Engineer: The target is an archaeal protein adenylyltransferase: MSTLEDLDKSKIINLLKTNKDKLKKYYVKQIGIFGSFSRGESTSKSDIDLLIEFEDGKKDYDNYIEVIFFLEKILQRDVDVVTFEALSPYMKSKIIEETHFEKF

The starting design is an 89-residue minibinder: HKHKVLPYREVEAQYDDNVILRLVIDNGETYLYIKYLDDDGNVIAEQKSKLGGALEFYLDEFDEAGDDDDAINEIILKMAIRAFEFINQ

The two are predicted to dock like this:
């Protein structure tokens, strides 16, 4: 099975859906896929760009770090995980426009 | 409330005999580098993680630190140590 070479947006979505219960356990309300994987421009070396929203009152460093390492584990690829608040105002509208969101 | 823009900064520290941590802040991006050492001190593995949103969680501490280099470096070291401890769960 050569899933690592064939990783694409659809496979990322399926992996997120399969791990829904654990993502909810980590207080993740939704995840957005943006960047090269959302635009269909990814390569075998591309990081996965993810936008995360936590449940109200659950956004903290510990939960953020734990989610990064969990996502790296299930996706078998480096991830770049940011929150809405970490986006620059200049880039925010451009990123949201291209983002596919999965809600939990 | 004003958010501080941090210049390039890196902090490296030996976590224990077998682990060196380095956290780098560069143009708003945050990177954690981990070197694993054998008992003779040779680097046997390296790991890099991008912690793109990490600074958001420490903005108030960075604001309180102001231009105090030692205080800034302490915050960055805490970030690196805490992230590494989750890797070992």
């Amino acid at each position: 099975m050569s899933t690592l070479e064939d990783l694409d947006k659809s496979k990322i979505i399926n992996l997120l859906k399969t791990n829904k219960d654990k993502l909810k356990k980590y207080y993740v309300k939704q995840i957005g896929i943006f960047g090269s994987f959302s635009r269909g421009e990814s390569t075998s070396k591309s990081d996965i760009d993810l936008l995360i929203e936590f449940e109200d009152g659950k956004k903290d460093y510990d939960n953020y770090i734990e989610v990064i390492f969990f996502l790296e584990k299930i996706l078998q690829r480096d991830v770049d995980v940011v929150t809405f608040e970490a986006l620059s105002p200049y880039m925010k509208s451009k990123i949201i426009e291209e983002t596919h969101f999965e809600k939990f | 409330h004003k958010h501080k823009v941090l210049p390039y900064r890196e902090v490296e520290a030996q976590y224990d005999d077998n682990v060196i941590l380095r956290l780098v802040i560069d143009n708003g991006e945050t990177y954690l580098y981990i070197k694993y050492l054998d008992d003779d001190g040779n680097v046997i593995a390296e790991q890099k993680s991008k912690l793109g949103g990490a600074l958001e969680f420490y903005l108030d501490e960075f604001d309180e630190a102001g231009d105090d280099d030692d205080a800034i470096n302490e915050i960055i070291l805490k970030m690196a140590i805490r992230a590494f401890e989750f890797i070992n769960q």

Where do they meet?

Analyst: Mainly along a target helix that includes Y61, D62, Y64, I65, E66 and F69, with neighbouring loop and strand residues. The binder faces it with strand 4 and helices 1 and 2. All structures and binding effects here are computed, and however plausible, none is measured.

Engineer: The starting design is our first template, the best so far against which each candidate is compared. What does I76L do?

Analyst: Binder I76, in helix 2, has no lasting contact with the target. The candidate ranks about level, so the template stays. Leucine makes no steady contact either, which probably explains the tie.

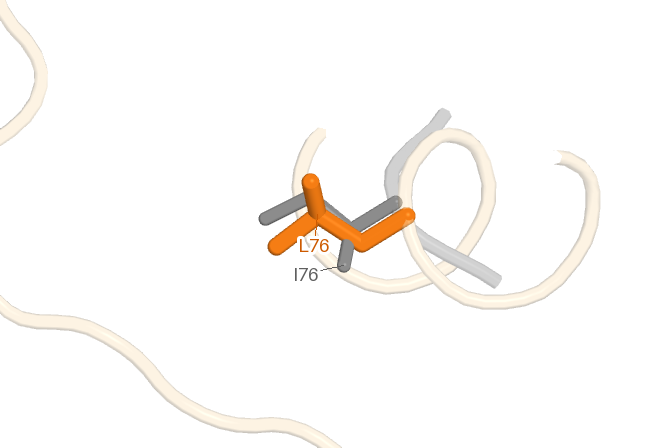
I76L, with the old side chain gray and the new one orange; target residues, blue in close-ups, are too distant to appear here. Throughout, dashed lines are the polar contacts of just the one model drawn; the text goes by what most predictions agree on, which may be fewer bonds.

Engineer: And F86L, farther along that helix?

Analyst: Binder F86 rests against target D62, I65 and E66. This candidate ranks far higher and becomes the template. Leucine keeps those partners, and binder M79 now leans on target Y61. A smaller side chain may let the helices fit together better.

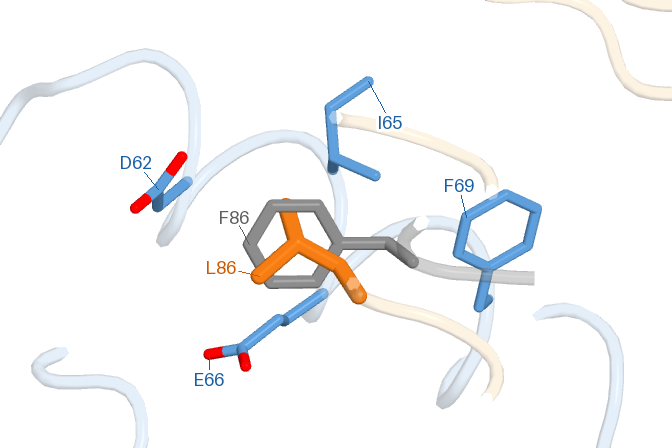
F86L beside target D62, I65, E66 and F69.

Engineer: What about S49V in strand 4?

Analyst: Binder S49 hydrogen-bonds to target E72. With valine the design ranks lower. It only grazes target I68, and binder L51 loses its contact with that residue. The likely cost is the hydroxyl, since valine's side chain cannot donate a hydrogen bond.

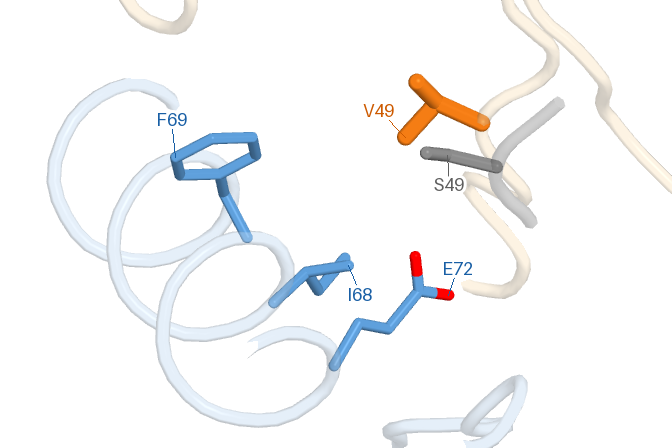
S49V with target I68, F69 and E72.

Engineer: How does L86V compare?

Analyst: Binder L86 touches target D62, I65 and E66. The ranking hardly moves, and leucine stays. Valine reaches the same residues, while binder A83 replaces M79 in packing against target Y61. Either compact aliphatic side chain seems to suit this spot.

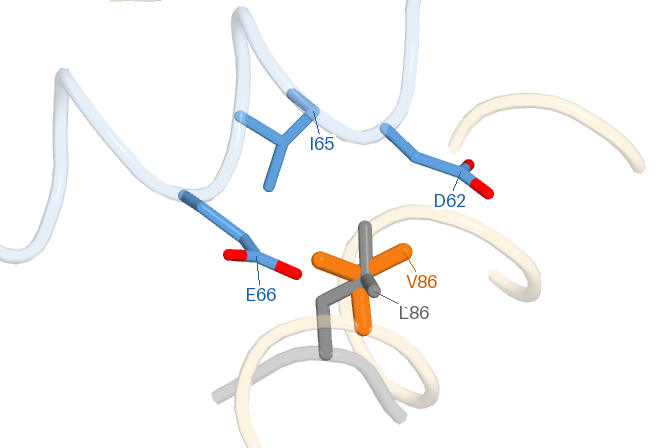
L86V against target D62, I65 and E66.

Engineer: What happens with R82K in helix 2?

Analyst: Binder R82 lies against target Y61 and forms a salt bridge with D62. Lysine ranks lower, although it keeps both interactions. Binder L51 loses target I68 and takes over from binder G52 in a backbone hydrogen bond to target Y64. Arginine's flat guanidinium may suit the tyrosine ring better, but the contacts do not settle it.

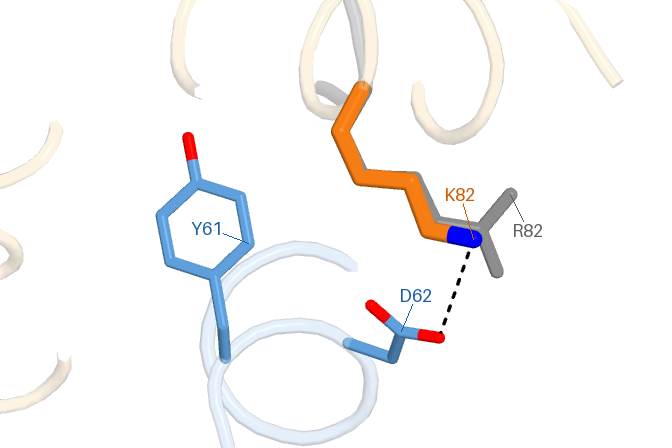
R82K near target Y61 and D62.

Engineer: And F57R in helix 1?

Analyst: Binder F57 nestles among target K59, D60, Y61 and Y64. The substitution ranks far lower. No reliable bound arrangement is predicted, so there are no new contacts to interpret. A flexible, charged chain is probably a poor replacement for a ring beside tyrosines and a lysine.

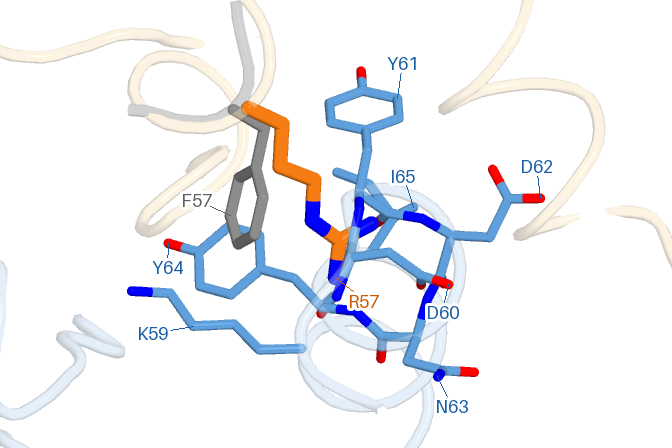
F57R laid onto the template's pose, with target K59, D60, Y61, D62, N63, Y64 and I65.

Engineer: What does A54L do in the same helix?

Analyst: Binder A54 just brushes target Y61 and Y64. This candidate comes out far lower. Leucine presses on both and on target I65, but binder K50 loses its salt bridge to target D47, and binder G53 its backbone hydrogen bond to target Y64. The added bulk may push the neighbouring backbone out of place.

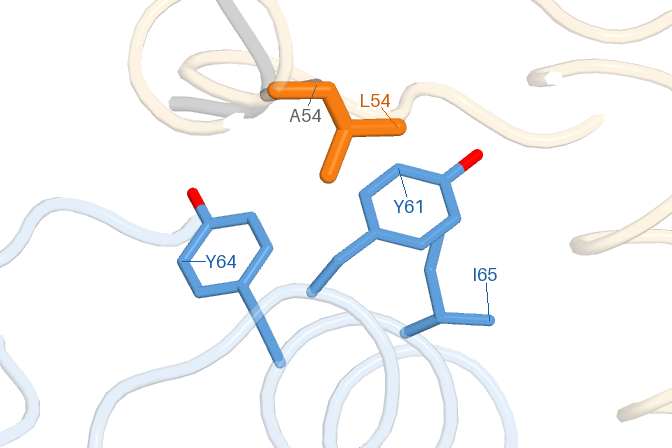
A54L with target Y61, Y64 and I65.

Engineer: How about S49H?

Analyst: The template's S49 still has its hydrogen bond to target E72. Histidine ranks higher and joins L86 in the template. It keeps that bond and packs against target F69 and E72. Binder L51 also loses target I68 and replaces binder G52 in bonding to target Y64. The gain plausibly comes from a ring that adds packing while remaining polar.

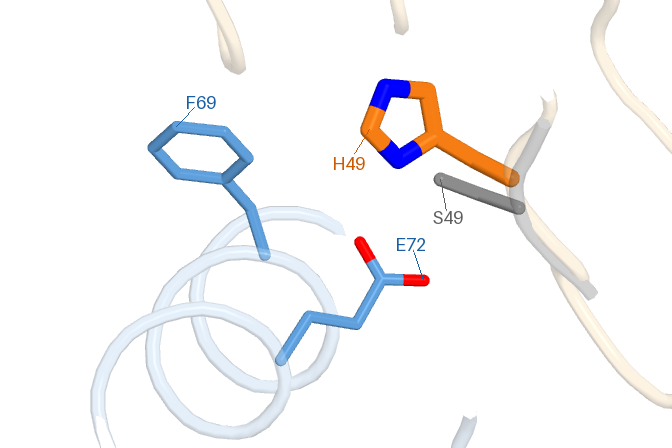
S49H beside target F69 and E72.

Engineer: And K50I, next along the strand?

Analyst: Binder K50 pairs with the charge of target D47. The candidate ranks about the same, so lysine remains. Isoleucine lies against target D78 instead. Either that offsets the lost salt bridge, or the bridge contributes little.

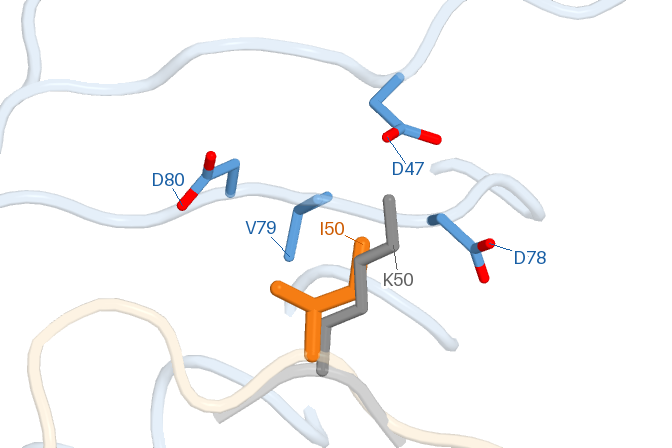
K50I with target D47, D78, V79 and D80.

Engineer: Where does F57Y land?

Analyst: The binder's F57 ring contacts target K59, D60, Y61 and Y64. Tyrosine lands lower. It keeps those neighbours, but the hydrogen bond from binder E56 to target T83 disappears. Making room for the hydroxyl may disturb that edge of the interface.

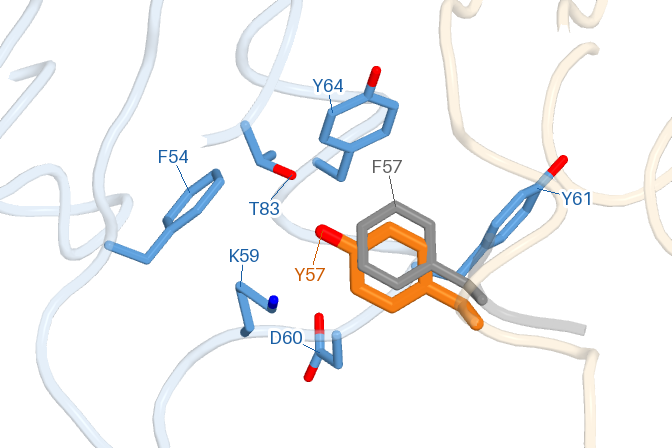
F57Y among target F54, K59, D60, Y61, Y64 and T83.

Engineer: And F57Q?

Analyst: It replaces the same ring, set against target K59 through Y61 and Y64, and ranks far lower. Glutamine holds the others but loses Y64, as does the backbone hydrogen bond from binder L51. A polar amide apparently cannot supply the broad packing face of a ring.

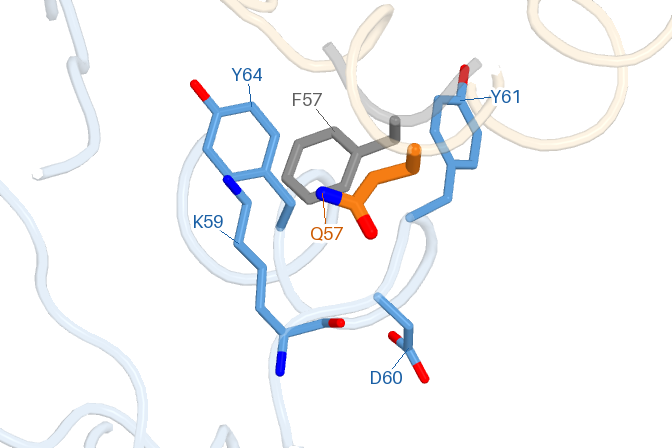
F57Q with target K59, D60, Y61 and Y64.

Engineer: What comes of L86K?

Analyst: Binder L86 covers target I65 and the acidic D62 and E66. Lysine places lower, despite keeping those contacts and adding a salt bridge to E66, while binder K50 gains contact with target D80. Partly burying a charge beside the isoleucine may cost more than the bridge returns.

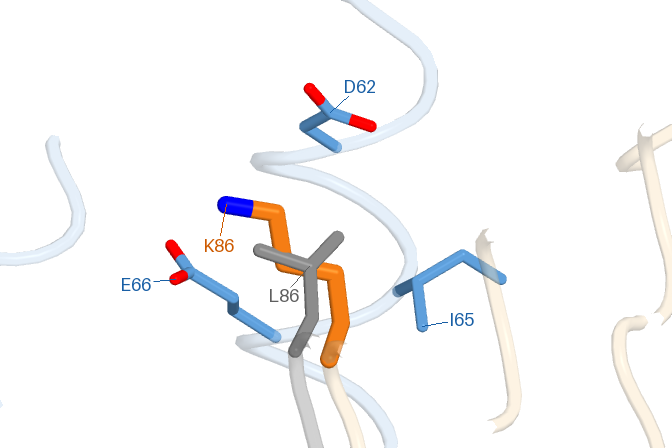
L86K beside target D62, I65 and E66.

Engineer: How does H49L fare?

Analyst: Binder H49 touches target F69 and E72 and hydrogen-bonds to the latter. The candidate ranks lower. Leucine meets target I68 and F69 but gives up E72, while binder L51 regains target I68 and loses its backbone bond to target Y64. Together with valine's result, this suggests that the bond to E72 matters.

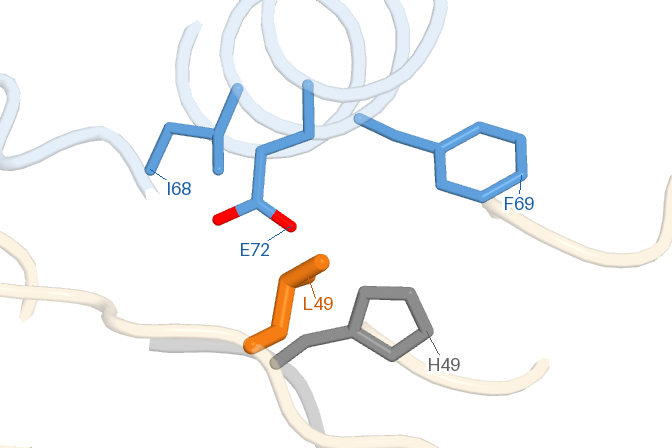
H49L with target I68, F69 and E72.

Engineer: What about I87L in helix 2?

Analyst: Binder I87 sits against target F69. Leucine ranks higher and is carried forward with H49 and L86. Its partner is still F69, so the contacts do not explain the gain. Leucine generally favors helices more than isoleucine does, which may contribute.

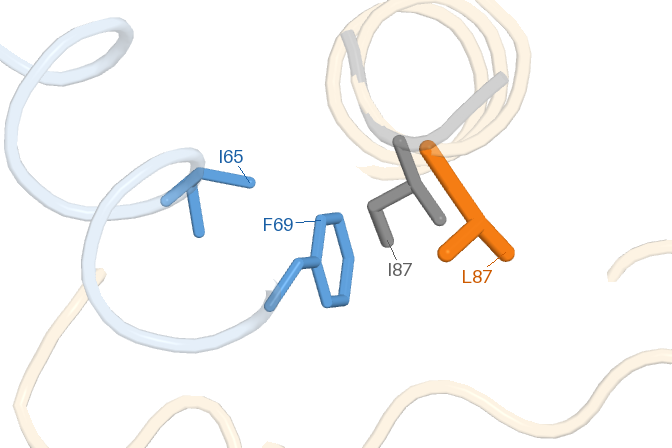
I87L near target I65 and F69.

Engineer: And L86F on this template?

Analyst: Binder L86 still meets target D62, I65 and E66. Restoring phenylalanine ranks far lower. The ring adds target F69, and binder A83 and K50 gain contact with target I65 and D80, respectively. However, binder Q89 loses its hydrogen bond to target E66, and binder E29 approaches the like-charged target D80. The ring probably forces a less favorable fit, consistent with F86L.

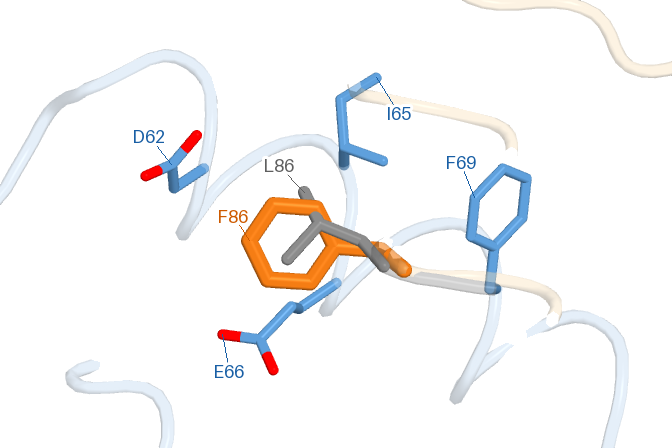
L86F with target D62, I65, E66 and F69.

Engineer: What does A54L do in this background?

Analyst: Here binder A54 rests on target Y64. The candidate ranks lower. Leucine again reaches target Y61, Y64 and I65, and binder G53 again loses its bond to Y64. Binder E56 lets go of target T83, while binder E29 and K50 come close to target D80. Crowding remains the likely cause.

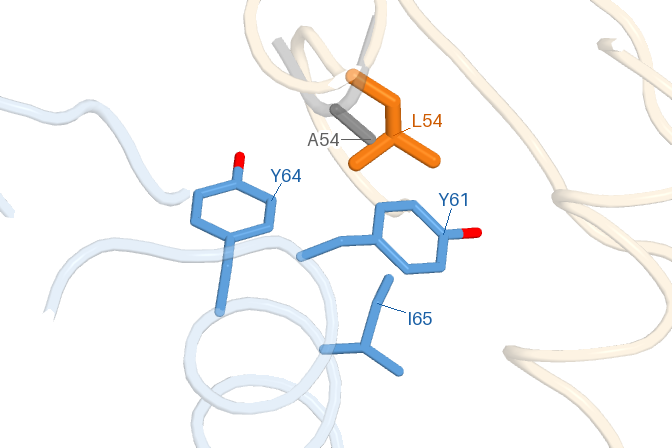
A54L beside target Y61, Y64 and I65.

Engineer: And F57A?

Analyst: Binder F57 spans target K59, D60, Y61 and Y64. Trimming it to alanine puts the design far lower. Only the Y61 contact survives, and binder L51 loses its backbone bond to target Y64. A methyl group presumably leaves the ring's space unfilled.

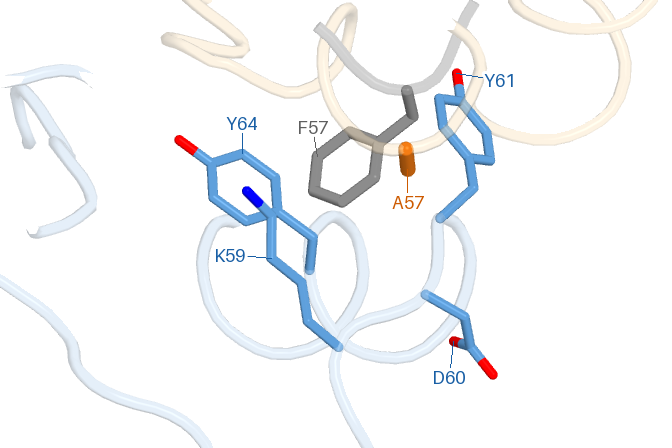
F57A with target K59, D60, Y61 and Y64.

Engineer: Which design ranks highest overall?

Analyst: The template carrying S49H, F86L and I87L. It ranks far higher than the start, and its interface is predicted with confidence: HKHKVLPYREVEAQYDDNVILRLVIDNGETYLYIKYLDDDGNVIAEQKHKLGGALEFYLDEFDEAGDDDDAINEIILKMAIRAFELLNQ

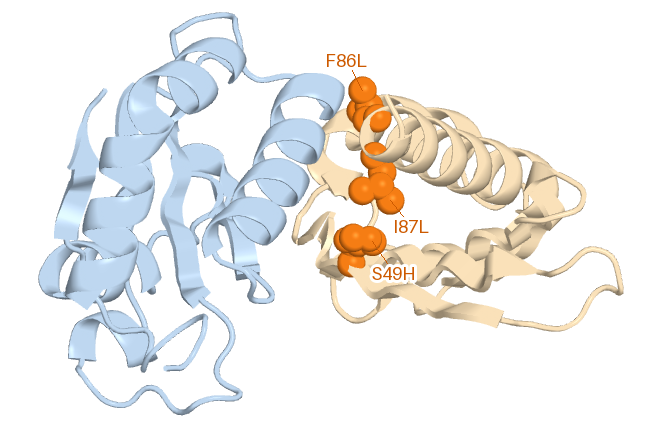
The final complex, with the target pale blue, the binder pale orange and the side chains from S49H, F86L and I87L as orange spheres.

Engineer: So what does this target want from a binder?

Analyst: The predictions favor a close fit along its helix. At binder position 57 they favor phenylalanine against target Y61 and Y64, with a small alanine at 54 and backbone hydrogen bonds to Y64 nearby. Arginine is preferred to lysine at binder position 82, facing target Y61 and D62. Binder position 86 suits leucine or valine over target I65, and 87 suits leucine against target F69. At binder position 49, histidine combines packing on that ring with a hydrogen bond to target E72. Binder positions 50 and 76 tolerate the substitutions tried.

The predictions argue against replacing the binder's F57, even with tyrosine, and against bulk at 54, phenylalanine or lysine at 86, and a purely nonpolar side chain at 49. Extra contacts alone do not mean stronger predicted binding, particularly when they displace hydrogen bonds elsewhere.